The target is the cold shock-like protein of Thermotoga maritima, a small protein from a family that binds single-stranded nucleic acids.

Target sequence: MRGKVKWFDSKKGYGFITKDEGGDVFVHWSAIEMEGFKTLKEGQVVEFEIQEGKKGPQAAHVKVVE

Starting design, an 84-residue helical minibinder: SRKEREELEDLAQQLIQQILGLMAKGKRRKALRTVRKLRRAVRRLGGISPEKVRNVRSAVRRGNKKALNDAAPDLAEKIEEVMQ

In silico complex, binder last:
Amino acid sequence: MRGKVKWFDSKKGYGFITKDEGGDVFVHWSAIEMEGFKTLKEGQVVEFEIQEGKKGPQAAHVKVVE
Amino acid sequence: SRKEREELEDLAQQLIQQILGLMAKGKRRKALRTVRKLRRAVRRLGGISPEKVRNVRSAVRRGNKKALNDAAPDLAEKIEEVMQ
Repeated sequence: MRGKVKWFDSKKGYGFITKDEGGDVFVHWSAIEMEGFKTLKEGQVVEFEIQEGKKGPQAAHVKVVE
Repeated sequence: SRKEREELEDLAQQLIQQILGLMAKGKRRKALRTVRKLRRAVRRLGGISPEKVRNVRSAVRRGNKKALNDAAPDLAEKIEEVMQ
């Protein structure tokens, strides 16, 4: 599925993605598929999956697409 | 205390990301020094197999970015698990 990064705190390593279908989903840096330091910026378009995490649903296999 | 554990979690997560960044810049020696800090922080958190940090260290020592990109998120996920 696709969404836009709502915010991401690179110091804390987490943030939220607003899904295109509506609603926010939590994202941790370890779910981001990129080389080196893993971070996101507000407004980035991402593709991702939702997995059941311990505190509810969270993003997985997050790829920046623009 | 819970606040102290949260600070250790934040530090450990930051150190893992620093290692990933340093290795992408080719700064392996600095990354190895950062692994030492990571090991100490992870030990203080407790509940994490020493193997998780050793996998990161081995990847850094050998310059194996692919192995690091597997080991680093694996350790980060375990850190999240022990913080419950």

The site on the target comprises W29 and S30 in a helical turn, H28 on a strand, and loops carrying S10 to K12, E35 to K38, and K54 and K55. The binder faces it with helices 1 and 4. All structures and outcomes here are computer predictions, not measurements. Each round edits the parent, meaning the best design so far, and is compared with it.

## Round 1: A72W and A76Y

A72W and A76Y, both in helix 4, are together computed to be unfavorable. In the parent, A76 rests against target W29 and A72 just grazes it. The edited binder cannot be placed reliably, perhaps because two aromatic rings do not fit where two methyl groups sit.

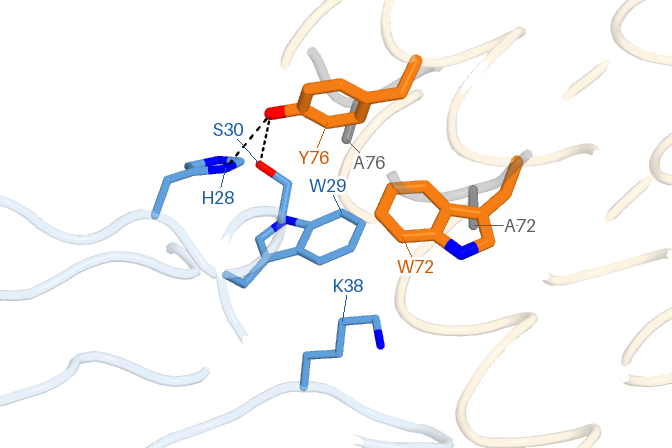
A72W and A76Y near target H28, W29, S30 and K38, with old side chains gray, new ones orange and target residues blue. Throughout, dashed lines are the polar contacts of just the one model drawn; only those that persist from model to model count as bonds in the text.

## Round 2: Q18S

Q18S, in helix 1, is predicted to diminish binding. Either side chain only brushes target F37, so the local contacts do not explain this. Elsewhere, binder E80 loses target H28 and binder Q84 loses target K54, and gains such as a salt bridge from binder E77 to K54 apparently do not compensate.

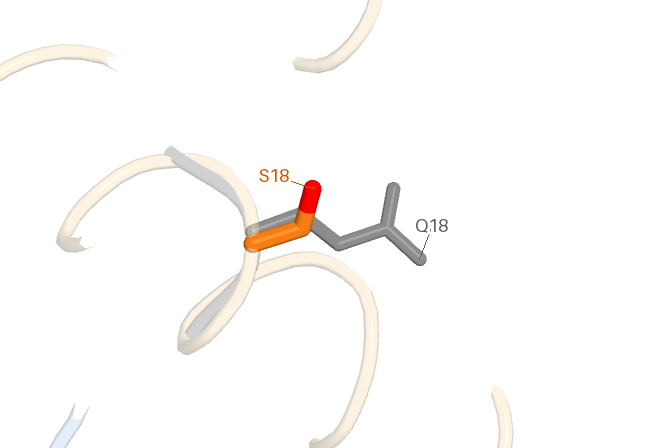
Q18S, with no target residue near enough to draw.

## Round 3: Q17N and P73K

Q17N in helix 1 and P73K in helix 4 leave the prediction about level, and neither is kept. The shorter amide preserves the packing against target W29, F37 and K38 and the hydrogen bond to the K38 backbone. The new lysine gives up proline's contact with target S30, and binder D10 loses its salt bridge to target K12.

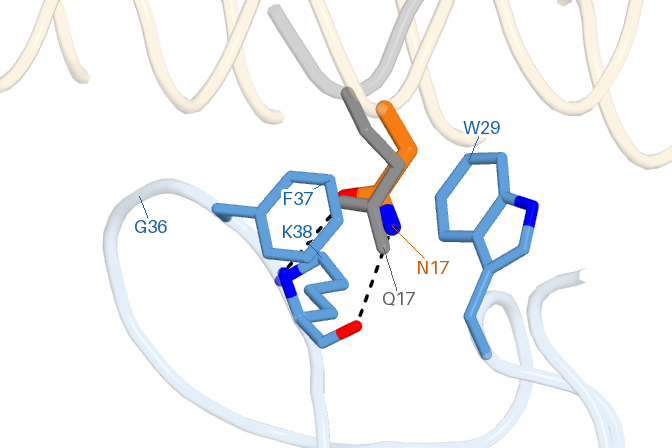
Q17N beside target W29, G36, F37 and K38.

## Round 4: E81D

With E81D in helix 4, the design comes out behind in the prediction. The glutamate only skims target K54, and aspartate keeps its charge, yet the binder's placement becomes uncertain. So faint a contact offers no clear explanation.

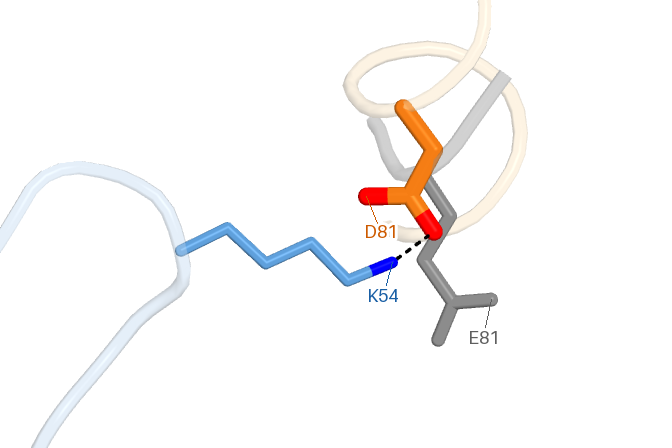
E81D beside target K54.

## Round 5: Q18N and Q84W

Q18N in helix 1 and Q84W at the C-terminus are computed to be roughly neutral, so the parent stays. Binder position 18 remains at the fringe of target F37. The tryptophan trades glutamine's contact with target K54 for F26, K55 and G56, including a hydrogen bond to the K55 backbone, while binder E80 loses its hydrogen bond to target H28. A wider footprint is not necessarily a better one.

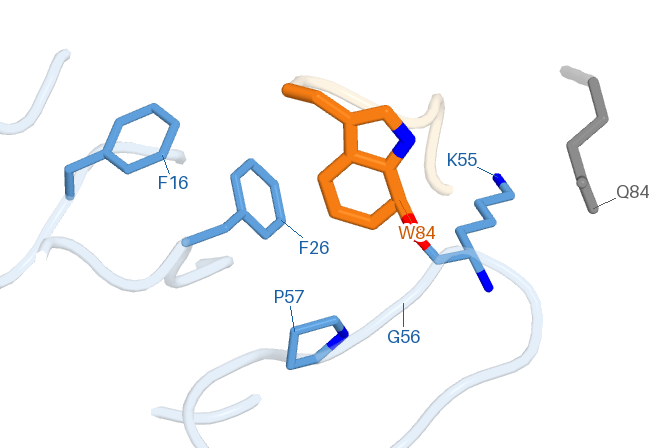
Q84W near target F26, K55 and G56, with the old binder overlaid on the new pose.

## Round 6: Q13L and Q17W

The helix 1 edits Q13L and Q17W are predicted to diminish binding sharply. In the parent, Q13 hydrogen-bonds to target W29, and Q17 lies among target W29, F37 and K38, bonding to the K38 backbone. No dependable binding mode remains. Loss of the amide hydrogen bonds and crowding by tryptophan are both plausible causes.

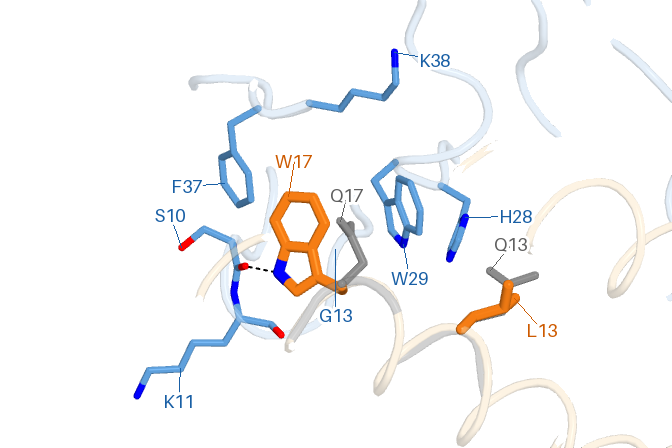
Q13L and Q17W near target H28, W29, F37 and K38, with the old binder overlaid on the new pose.

## Round 7: P73T and A76L

P73T and A76L, in helix 4, come out behind in the prediction. The parent's P73 sits against target S30 and its A76 against target W29, whereas the variant has no well-defined placement. As in round 1, a larger residue at binder position 76 may crowd W29, though neither round tests that edit alone.

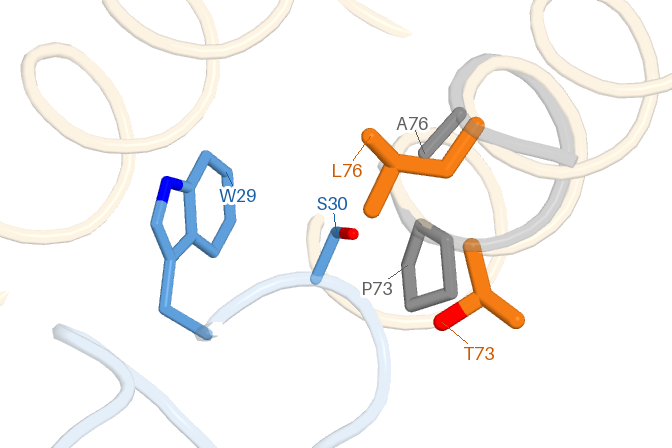
P73T and A76L near target W29 and S30, with the old binder overlaid on the new pose.

## Round 8: N69K and P73V

Predicted binding hardly moves with N69K and P73V in helix 4, and the parent is retained. Lysine loses asparagine's hydrogen bond to target K38, and valine meets target S30 more lightly than proline does. This suggests that neither contact is essential.

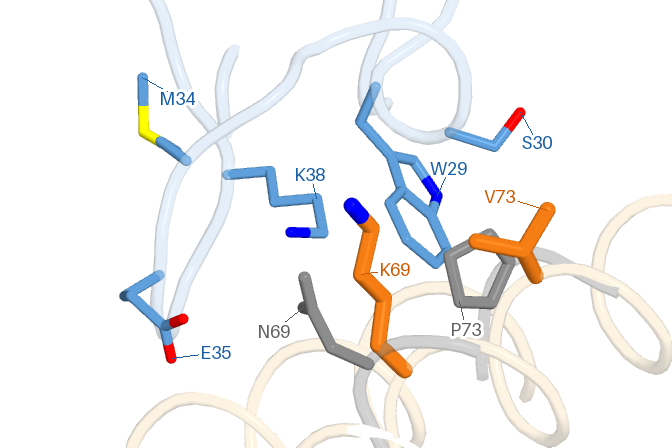
N69K and P73V near target W29, S30, E35 and K38.

## Round 9: Q14W and E80N

Q14W in helix 1 and E80N in helix 4 are computed to be strongly favorable, and both enter the parent. Binder Q14 hydrogen-bonds to the backbone of target K11, whereas W14 lies against K11 and F37. Binder N80 stays against target H28 but lacks glutamate's hydrogen bond to it. An indole suits both a lysine's aliphatic stem and a phenyl ring, which could explain the gain, but the two edits' shares are unresolved.

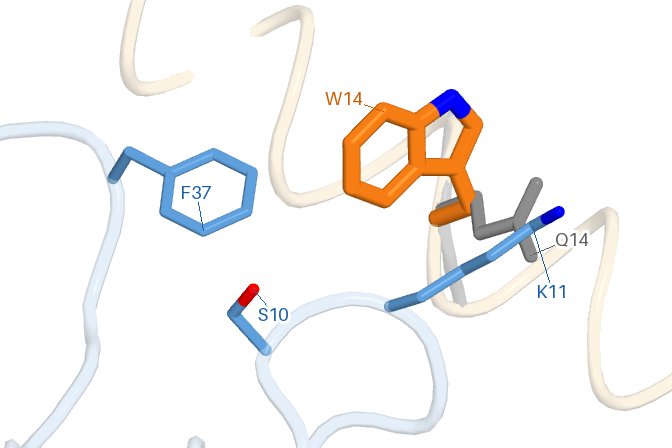
Q14W beside target S10, K11 and F37.

## Round 10: G21R and A72F

G21R in helix 1 and A72F in helix 4 put the design far behind in the prediction. The parent's G21 lightly meets target G36 and F37, and its A72 lightly meets target W29. With the larger residues, the binder finds no convincing position. Light contact by a small residue may not mean there is room to fill.

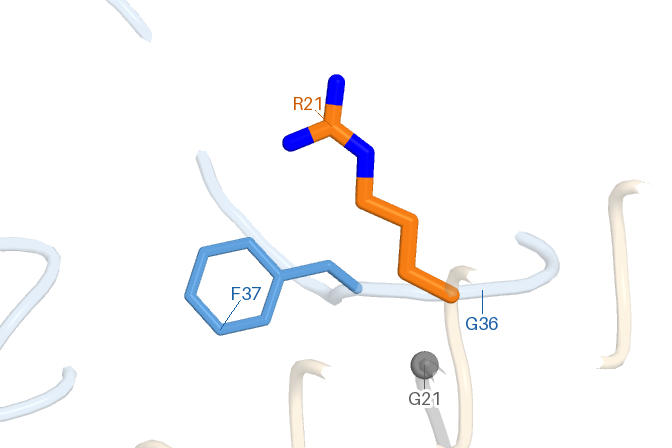
G21R beside target G36 and F37.

## Round 11: Q17D and L20N

Q17D and L20N, in helix 1, are computed to be highly unfavorable. Both parent residues lean on target W29, with Q17 also reaching target F37 and K38, and L20 reaching target G36. The variant cannot be docked with confidence. Burying a charge and a new polar group against this largely nonpolar patch is probably costly, and aspartate cannot donate a hydrogen bond as an amide can.

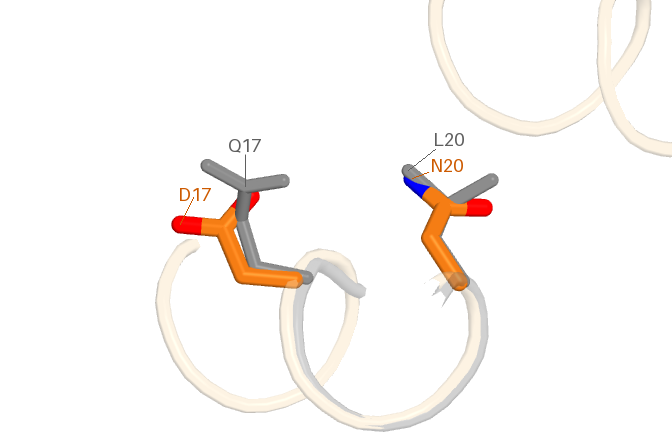
Q17D and L20N, with the old binder overlaid on the new pose and no target residue near enough to draw.

## Round 12: W14H and A72M

W14H in helix 1 and A72M in helix 4 are predicted to diminish binding greatly. The parent's W14 covers target K11 and F37, while its A72 grazes target W29, and the edited complex is too uncertain to read. Histidine offers less nonpolar surface and methionine may crowd W29, so either could be responsible.

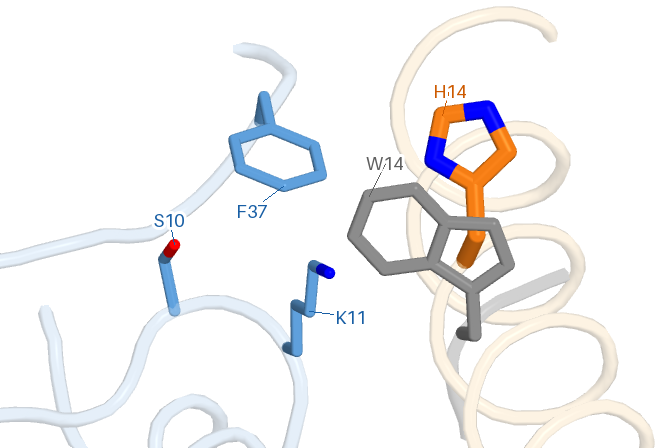
W14H beside target S10, K11 and F37.

## Round 13: Q13M and N80E

The design with Q13M in helix 1 and N80E in helix 4 comes out far behind in the prediction. It has no reliable placement, whereas the parent's Q13 hydrogen-bonds to target W29 and its N80 touches target H28. Glutamate at binder position 80 fits the starting design, which casts suspicion on losing the Q13 amide without isolating that edit.

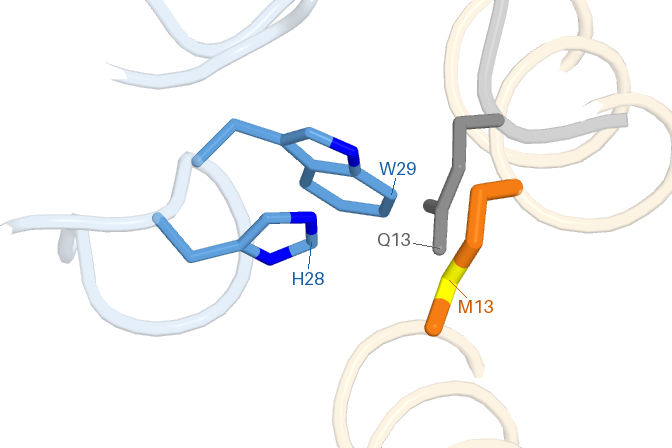
Q13M beside target H28 and W29.

## Round 14: K27R and N80M

K27R in a binder loop and N80M in helix 4 are predicted to boost binding, and both are carried forward. Neither lysine nor arginine makes lasting contact with the target. Methionine, like asparagine, rests on target H28, and its flexible nonpolar chain may cover the ring better. That makes it the likelier contributor, although it is not tested alone.

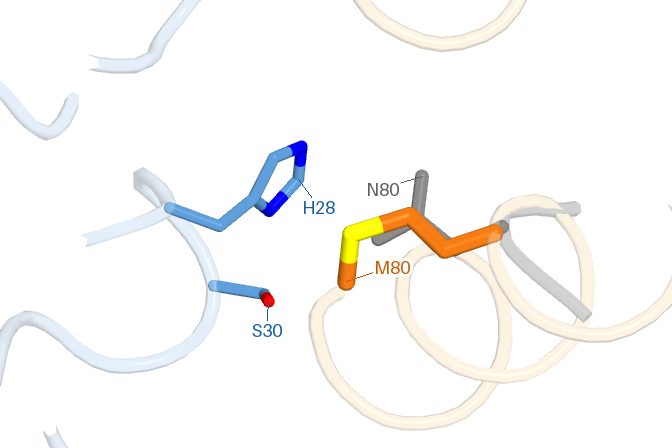
N80M beside target H28 and S30.

## Round 15: G21T

G21T, in helix 1, is computed to be strongly unfavorable. Threonine, like glycine, only brushes target G36 and F37. However, binder W14 loses target K11 and binder Q84 loses target K54, while other contacts form, such as binder M80 with target F26. The branched side chain may nudge helix 1 out of position, consistent with round 10.

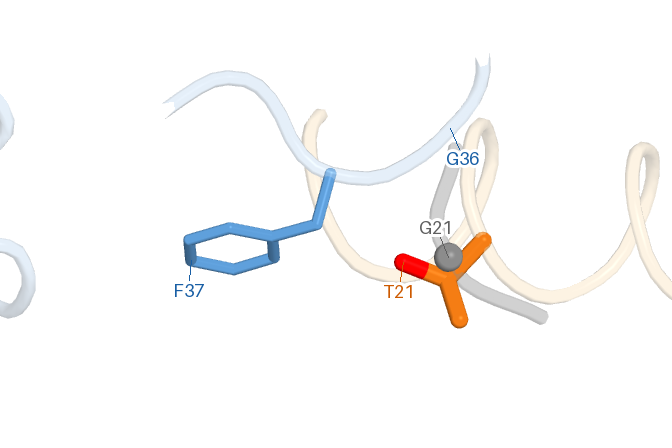
G21T beside target G36 and F37.

## Round 16: Q13T and N69H

Q13T in helix 1 and N69H in helix 4 fall far behind the parent in the prediction. Histidine turns faint contacts into packing against target E35 and a hydrogen bond to target K38. Threonine, though, loses the hydrogen bond to target W29, and binder W14 comes away from target K11 and F37. The helix 1 losses seem to outweigh the helix 4 gains.

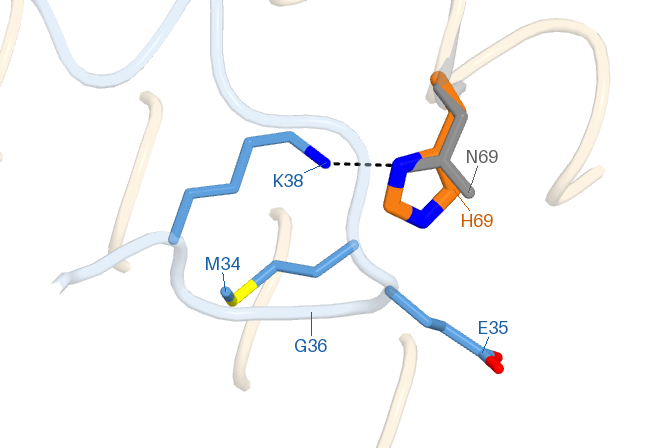
N69H beside target M34, E35, G36 and K38.

## Round 17: Q17N

Q17N alone, in helix 1, is predicted to boost binding and is kept. Asparagine retains glutamine's contacts with target W29, F37 and K38, including the backbone hydrogen bond. Binder W14 gains target S10 and binder L20 gains target K38, while binder P73 leaves target S30. The shorter amide may let helix 1 settle closer. In round 3, P73K or the different parent may have masked this benefit.

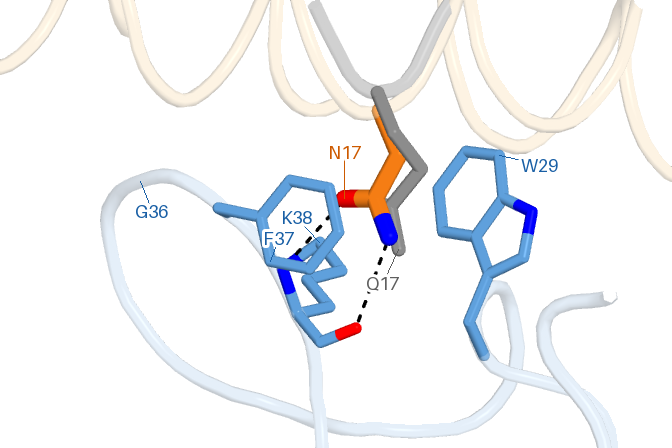
Q17N among target W29, G36, F37 and K38.

## The final design

The best design is that of round 17. It carries Q14W, Q17N, K27R and E80M relative to the start, comes out far ahead of it in the prediction, and has a confidently modelled interface.

Final sequence: SRKEREELEDLAQWLINQILGLMAKGRRRKALRTVRKLRRAVRRLGGISPEKVRNVRSAVRRGNKKALNDAAPDLAEKIMEVMQ

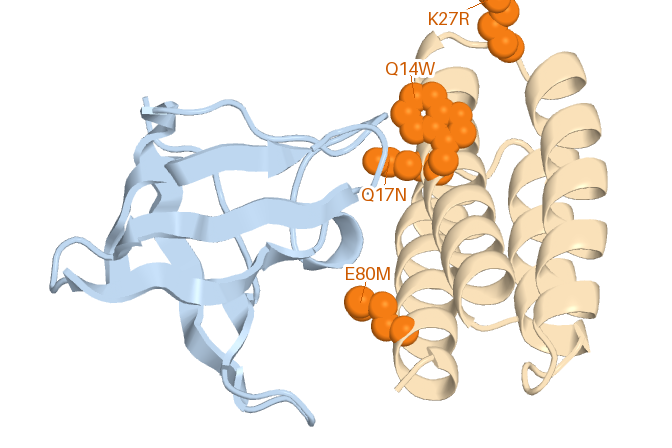
The final complex, with the target pale blue, the binder pale orange and side chains that differ from the start as orange spheres.

## What the target wants

The predictions favor a binder whose helix 1 fits closely around target W29 and F37. That means glutamine at binder position 13 to hydrogen-bond to W29, tryptophan at 14 across target S10, K11 and F37, and an amide at 17, preferably asparagine in this setting, to reach the target K38 backbone. Binder I16 and L20 supply nonpolar packing against W29, and binder D10 pairs with target K12. On helix 4, the favored design has a small A76 against target W29 and a nonpolar M80 against target H28.

The predictions argue against replacing binder G21 or Q13, and against Q18S and E81D despite their faint contacts. They also disfavor bulk at binder positions 72 and 76, tryptophan or aspartate at 17, and asparagine at 20, although that evidence, like the evidence for Q13, comes only from paired edits.